User: The target is an anti-sigma factor from an unclassified Streptomyces, possibly just one domain of it.

Target sequence: MDVLGGLTAAPPKTVIHVEDVEPHEVAPGILRRKLPVTAYARGWLIGFAAGTEWPETDEHPTEERYFVISGEVIDGGERHGPESHVVFAPGSEHRPRTETGARMPGISMLSA

Starting binder: GKSLREEILEFGRAHEDAFLRALREAEAKGTLDDDELRAIRLMMEAVENGEIPEVDDLAVRADIEKIYYKLSRKIRAQ

Predicted structure:
Amino acid sequence: MDVLGGLTAAPPKTVIHVEDVEPHEVAPGILRRKLPVTAYARGWLIGFAAGTEWPETDEHPTEERYFVISGEVIDGGERHGPESHVVFAPGSEHRPRTETGARMPGISMLSA
Amino acid sequence: GKSLREEILEFGRAHEDAFLRALREAEAKGTLDDDELRAIRLMMEAVENGEIPEVDDLAVRADIEKIYYKLSRKIRAQ
């Protein structure tokens, strides 16, 4: 298996409970949980405390998606409340923020 | 098609000083997790030694891709 190109077959199913994943503070008040990754995608869960903003413009090499499960995220000048599903094309960028706090799982595609 | 590994090595040769500076700055922020730190160190080794060690950890590979994309775009915009 070589670096970046020779991945082995994934198991047919992987299950985790997100509260069993230790969060990492990516910036004050912003917590990221890394969820299972495959050769095709990686999952994540971002929790924003109220009044926080992603520390810099976040850039997407590949398609990225998130779903808002609680609170409200302000992204691209728009407010996305619970049950919003947001899709970003490859090459896109954003800098999300929140007034209320927000909790949003997402997925980032991986390059071939 | 060019692999991510090949692209990083070519970029590192073309932009050595800027890329190493950006990698060191990212490492110094102190907000990176262990996978991200490993991704940065592997890319510094690629620039300095001309090769990337084998990586069998999908999470580290994903962090290499994201960090490389962000830094390479910033450098090319200079």

Model: Every structure and every effect on binding here is a computed prediction, not a measurement.

User: The first mutant has glutamate in place of the binder's Asp35, histidine in place of Lys66 and valine in place of Tyr69. Asp35 pairs with target Lys34, Lys66 bonds to target Asp58 and the Glu59 backbone, and Tyr69 lies against target Glu59, His60 and Pro61. What happens?

Model: Predicted binding is much weaker, with no reliable bound arrangement. Losing a positive charge and a broad ring together may be too costly, but the mutations cannot be judged separately.

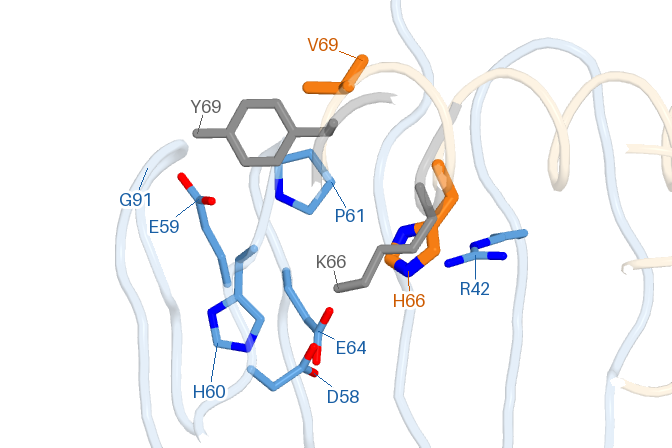
Histidine at 66 and valine at 69 near target Asp58, Glu59 and Pro61, with old side chains gray, new ones orange and target residues blue. Each close-up shows one of several predicted models, with close polar atoms joined by dashes; some don't hold up in repeat predictions, and the text doesn't count them.

User: What about phenylalanine in place of Leu58, which touches target Leu7, Val37 and Thr38, and aspartate in place of Arg73, which pairs with target Glu59 and Glu93?

Model: Predicted affinity falls sharply, and the binder cannot be placed with confidence. Aspartate may repel those glutamates, and the ring may fit poorly.

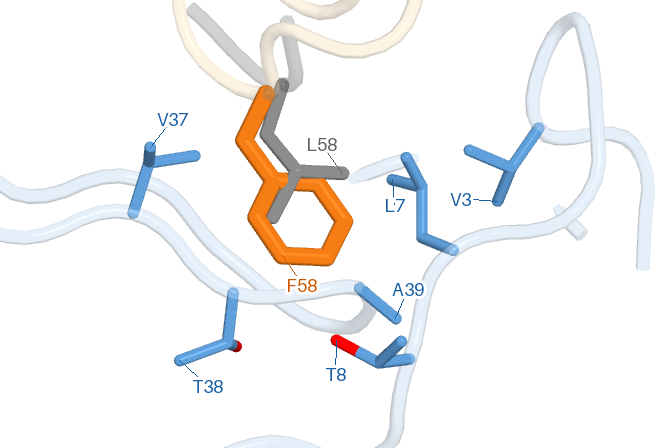
Phenylalanine at 58 with target Leu7, Val37 and Thr38.

User: Next is alanine in place of Leu32, leucine in place of Glu54 and histidine in place of Lys66. Leu32 grazes target His24, Glu54 has no lasting contact, and Lys66 pairs with target Asp58.

Model: Predicted binding is weaker. His66 hydrogen-bonds to target Arg42 and touches Pro61, while Ala32 and Leu54 only brush the target. Binder Tyr69 loses part of its packing, which may contribute.

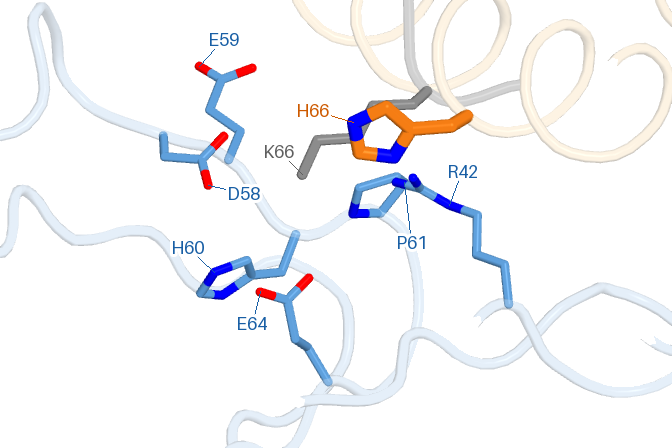
Histidine at 66 with target Arg42, Asp58 and Pro61.

User: And arginine in place of binder Leu4, histidine in place of Lys29 and isoleucine in place of Leu32? Only Leu32 makes even a light contact, with target His24.

Model: Predicted affinity is far lower, with no convincing complex. The old contacts do not explain it; the binder's own fold might be disturbed.

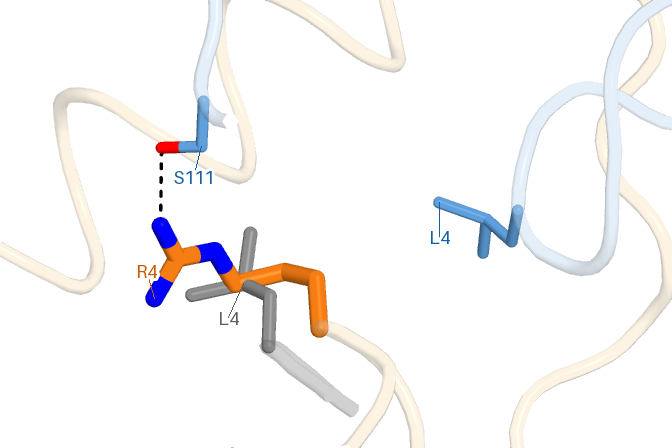
Arginine at binder position 4 with target Leu4 and Ser111.

User: How about aspartate in place of Glu36, leucine in place of Ile64 and methionine in place of Lys66? Glu36 pairs with target Arg32, Ile64 grazes target Leu4, and Lys66 pairs with target Asp58.

Model: This gives much weaker predicted binding and no dependable placement. A shorter acid may not reach target Arg32, and methionine cannot form a salt bridge.

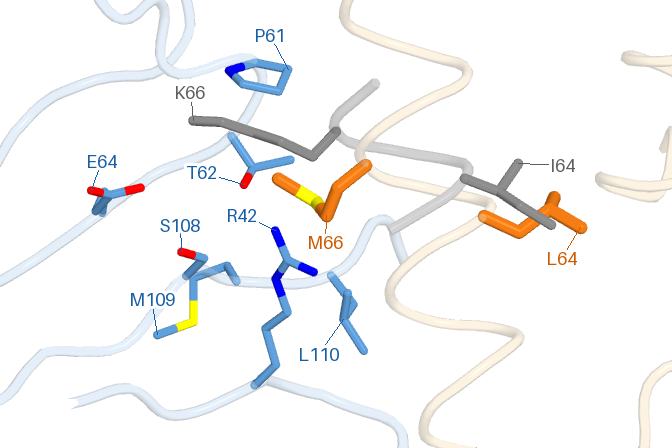
Methionine at 66 and leucine at 64 with target Arg42, Pro61 and Leu110.

User: Suppose we put glutamate in place of both Asp33 and Asp35, and leucine in place of Glu65. Asp33 meets target His24, Arg32 and Lys34, Asp35 pairs with that lysine, and Glu65 hydrogen-bonds to target Ser111.

Model: Predicted affinity is lower. Both glutamates keep the salt bridges, while Leu65 rests on target Pro61 and Leu110. The lost hydrogen bonds could matter, or the longer acids may fit less comfortably.

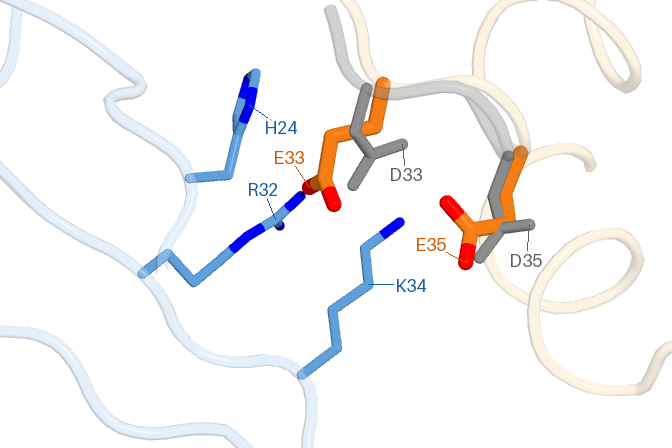
Glutamates at 33 and 35 with target His24, Arg32 and Lys34.

User: Now alanine in place of Arg5, glutamine in place of Ala59 and leucine in place of Tyr69. Arg5 brushes target Val3 and Leu4, Ala59 brushes target Val37, and Tyr69 covers target Glu59 through Pro61.

Model: Predicted binding is stronger, and this becomes the running best. Gln59 lies against target Lys34 and Val37 and hydrogen-bonds to Arg42 and the Leu35 backbone. Leu69 keeps the target Pro61 contact, and Ala5 makes none. Glutamine plausibly fills space that alanine leaves open, though it is not tested alone.

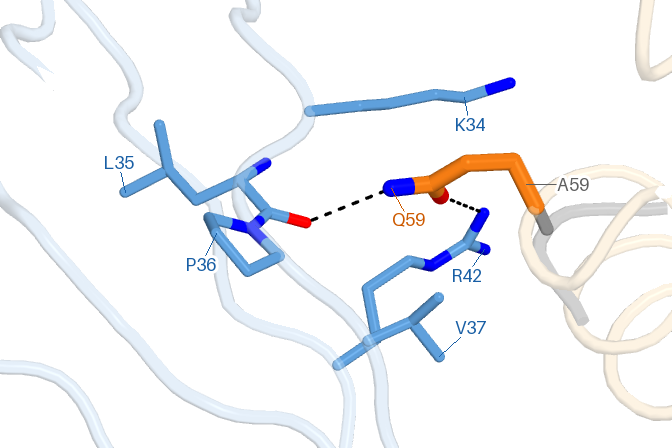
Glutamine at 59 with target Lys34, Leu35, Val37 and Arg42.

User: On that design, what about glutamate in place of Asp33 and Asp35, with tyrosine in place of Ala62? The aspartates pair with target Lys34, Asp33 also with Arg32, and Ala62 sits against target Arg42 and Leu110.

Model: Predicted affinity drops steeply. Tyr62 also reaches target Pro61 and Ser108, but the binder shifts. Binder Gln59 loses hydrogen bonds, Glu33 misses target Lys34, and Glu36 leaves target Arg32. The ring may be wedging the surfaces apart.

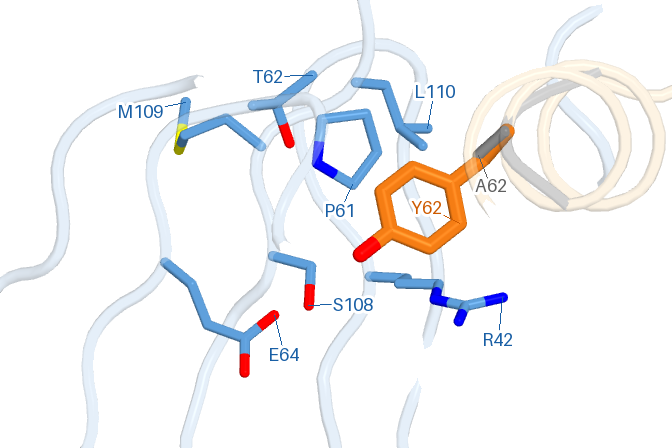
Tyrosine at 62 with target Arg42, Pro61 and Leu110, the old binder overlaid on the new pose.

User: And isoleucine in place of that Ala62, with phenylalanine in place of Leu69, which touches target Pro61?

Model: Here predicted binding is weaker. Ile62 keeps alanine's partners and Phe69 spreads over target Glu59 through Pro61, yet the binder shifts again, and its Glu65 stops packing against target Leu110 and Ser111. Position 62 seems to have little spare room.

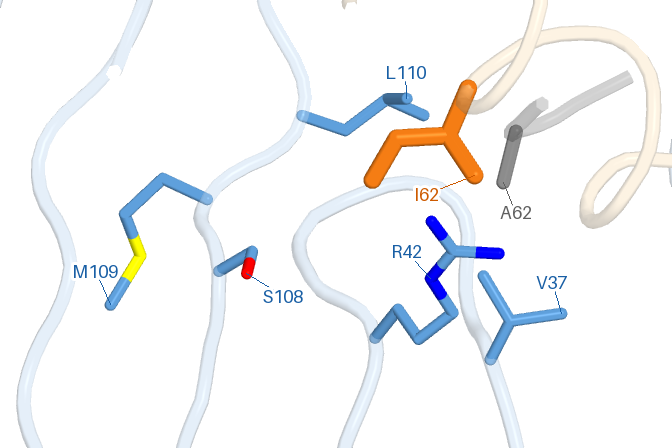
Isoleucine at 62 with target Arg42 and Leu110.

User: This mutant has asparagine in place of both Lys29 and Gln59, and glutamate in place of Arg73. Lys29 pairs with target Glu56, Gln59 spans target Lys34, Leu35, Val37 and Arg42, and Arg73 touches target Pro61.

Model: Predicted affinity goes down. Asn59 retains only the bonds to target Arg42, and positions 29 and 73 lose contact. Shorter reach and less positive charge near the target's acidic loop are both plausible causes.

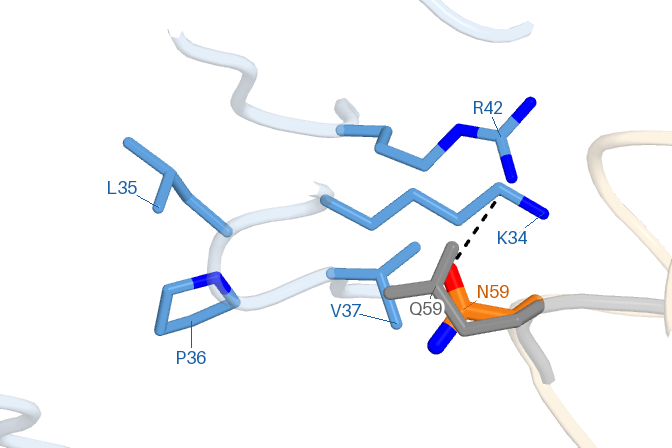
Asparagine at 59 with target Lys34, Val37 and Arg42.

User: What of arginine in place of Ala5, and tyrosine in place of both Ile52 and Gln59? Of these, only Gln59 has steady contacts, the ones just described.

Model: Predicted binding is about the same, so the running best stays. Tyr59 packs against target Lys34 and Val37 without glutamine's hydrogen bonds, and the other two make no contact. Binder Asp63 also loses its bridge to target Arg42. Covering that patch may matter more than hydrogen-bonding to it.

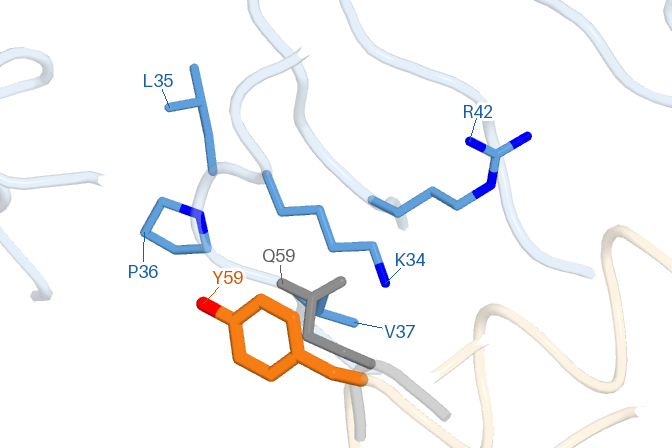
Tyrosine at 59 with target Lys34, Val37 and Arg42.

User: Then serine in place of Asp33, arginine in place of Glu36 and valine in place of Ile64? Both acids pair with target Arg32, Asp33 also with Lys34, and Ile64 has no steady partner.

Model: Predicted affinity is much lower, and no trustworthy complex emerges. Removing acids and adding arginine beside a positive patch probably turns attraction into repulsion.

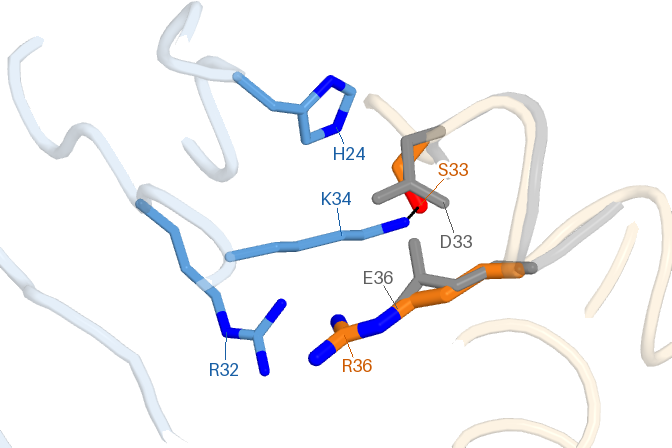
Serine at 33 and arginine at 36 with target His24, Arg32 and Lys34.

User: Consider proline in place of Leu58, tyrosine in place of Lys66 and arginine in place of Lys74. Leu58 touches target Leu7 and Val37, Lys66 now sits near target Arg32 and Arg42, and Lys74 has no lasting contact.

Model: Stronger predicted binding makes this the running best. Tyr66 nestles against target Arg42, Pro61, Ser108 and Leu110, Arg74 pairs with target Glu59, and Pro58 only skims target Val37. Trading like-charge repulsion for ring packing probably helps, and so may the new salt bridge.

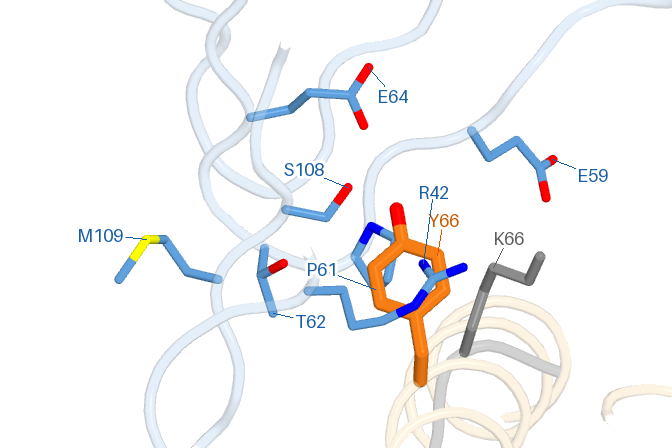
Tyrosine at 66 with target Arg42, Pro61 and Ser108.

User: From there, how about leucine in place of Asp33 and glutamine in place of Pro53? Asp33 meets target His24, Arg32 and Lys34, while Pro53 grazes target Val3 and Leu4.

Model: Predicted binding is far weaker. Leu33 packs against target His24, Val26 and Arg32, and Gln53 still grazes target Leu4. Packing seems a poor substitute for Asp33's salt bridges, although losing proline may also loosen the binder's loop.

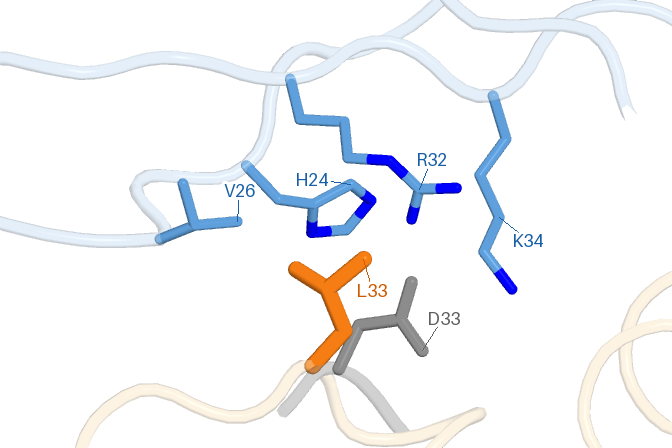
Leucine at 33 with target His24, Val26, Arg32 and Lys34.

User: Next, proline in place of Ala5, alanine in place of Glu65 and arginine in place of Lys70. Ala5 now touches target Val3 and Leu4, Glu65 contacts target Leu110 and Ser111, and Lys70 meets target Asp58 and Pro61.

Model: Predicted affinity is essentially unchanged, and the mutant is not kept. Arg70 preserves lysine's contacts and adds a hydrogen bond to the target Glu59 backbone. Pro5 loses contact, Ala65 gives up the bonds to target Ser111, and binder Asp33 and Glu36 lose their bridges to target Arg32. Those contacts may be dispensable, or Arg70 may compensate.

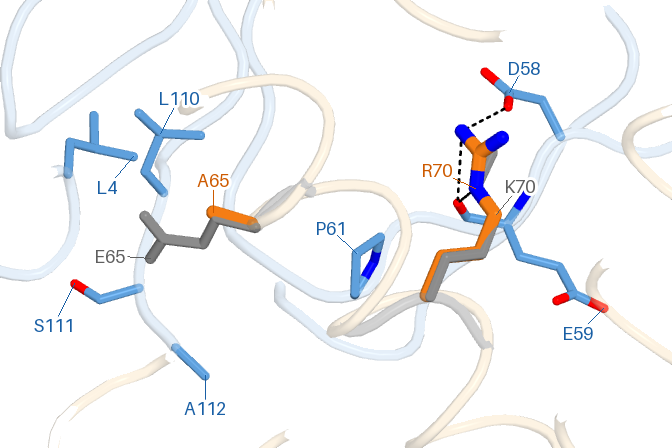
Arginine at 70 and alanine at 65 with target Asp58, Glu59, Leu110 and Ser111.

User: What about proline in place of Glu54, leucine in place of Pro58 and phenylalanine in place of Tyr66? They touch target Gly5, Val37 and the Arg42 to Leu110 patch, respectively.

Model: The result is lower predicted affinity. Leu58 regains target Leu7 and Pro54 skims the target's N-terminus, while Phe66 keeps tyrosine's partners except target Leu110. The hydroxyl's extra reach may be useful, but the proline changes could matter too.

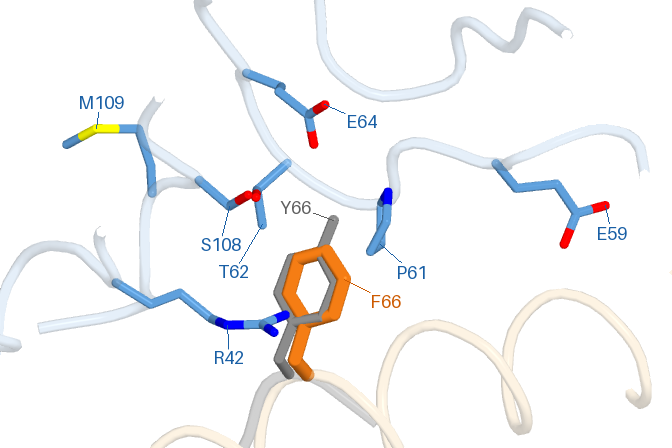
Phenylalanine at 66 with target Arg42, Pro61 and Ser108.

User: And tyrosine in place of Asp63, which pairs with target Lys34 and Arg42, plus serine in place of Arg74, which pairs with target Glu59?

Model: Predicted binding weakens greatly. Neither new residue holds a contact, so the lost charge pairs are the likely cause.

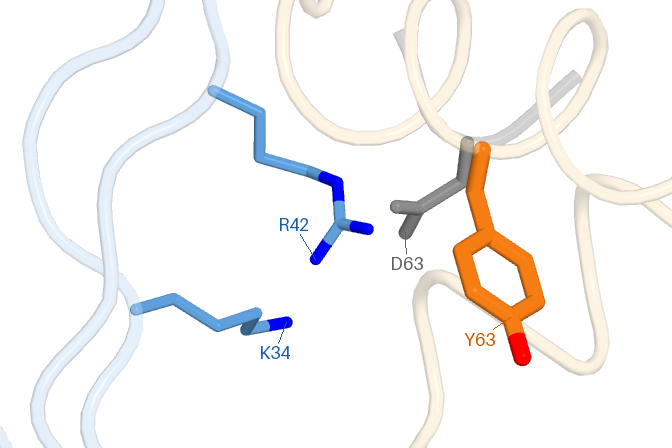
Tyrosine at 63 with target Lys34 and Arg42.

User: How about histidine in place of Gly1 and glutamate in place of Ala26? Neither has a steady target contact.

Model: Predicted affinity is higher, and this is now the running best. Neither new residue engages the target, and some contacts with its N-terminus disappear, so the interface offers no explanation.

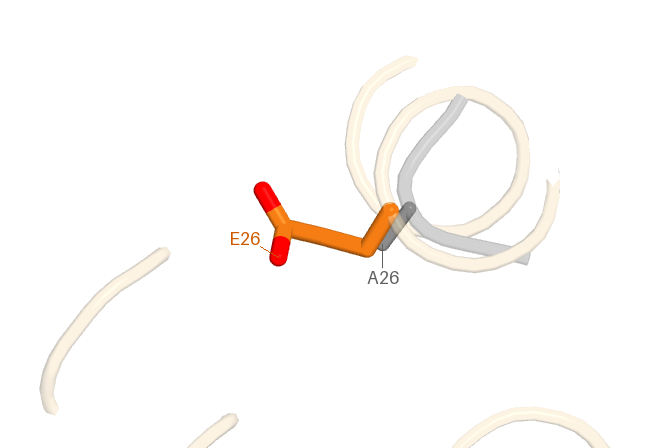
Glutamate at 26, with no target residue close enough to draw.

User: What about tryptophan in place of both Thr31 and Leu69, and valine in place of Arg61? Thr31 meets target His24 and Pro55, Leu69 target Pro61, and Arg61 target Val3 and Leu4.

Model: Predicted binding is weaker. Trp31 adds target Val26 and Glu56, Trp69 adds target Ala112, and Val61 touches target Gly5 instead. However, binder Tyr66 leaves target Leu110, and Glu65 loses a bond to target Ser111. The large rings may disturb their neighbours' fit.

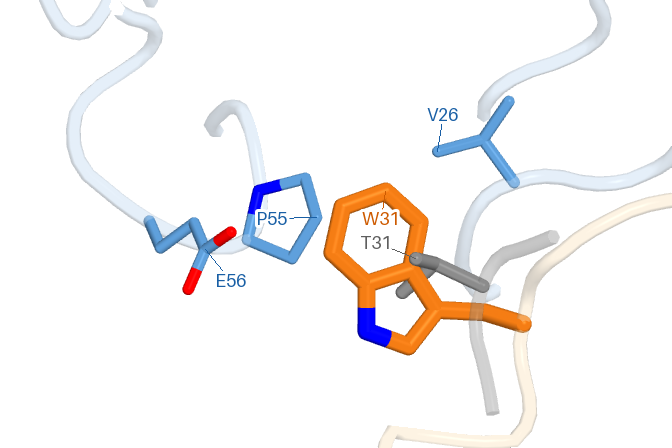
Tryptophan at 31 with target Val26, Pro55 and Glu56.

User: Which design is best overall, and what does this target want?

Model: The best carries His1, Ala5, Glu26, Pro58, Gln59, Tyr66, Leu69 and Arg74. Its predicted binding is much stronger than the starting binder's, with a confidently modelled interface.

Final binder: HKSLAEEILEFGRAHEDAFLRALREEEAKGTLDDDELRAIRLMMEAVENGEIPEVDDPQVRADIEYIYLKLSRRIRAQ

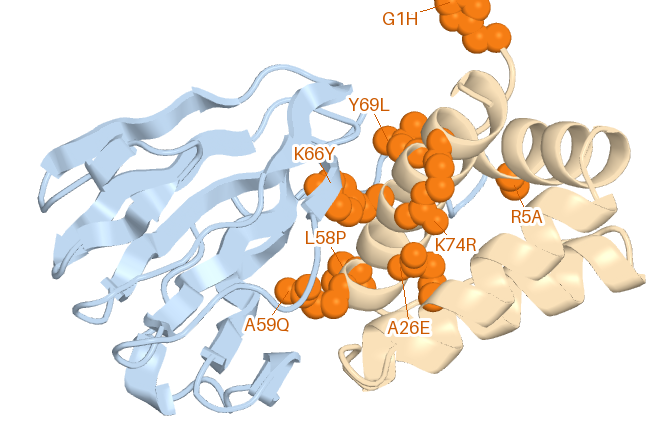
The final complex, with the target pale blue, the binder pale orange and side chains that differ from the start as orange spheres.

No mutation is tested alone, so these lessons are inferences. The predictions favor acids facing target Arg32, Lys34 and Arg42: aspartate at binder positions 33, 35 and 63, and glutamate at 36. They also favor lysine or arginine at 29, 70, 73 and 74, along the target's acidic loop around Glu56 to Glu59.

For packing, they favor glutamine at binder position 59, or about equally tyrosine, to cover target Lys34 and Val37. Tyrosine suits 66, against target Arg42, Pro61, Ser108 and Leu110, with a small alanine at 62 and leucine at 69.

They disfavor removing or reversing the charges at 33, 36, 63 and 73, enlarging 62, and adding tryptophans at 31 and 69. Extra contacts appear to be of little use when they displace existing ones.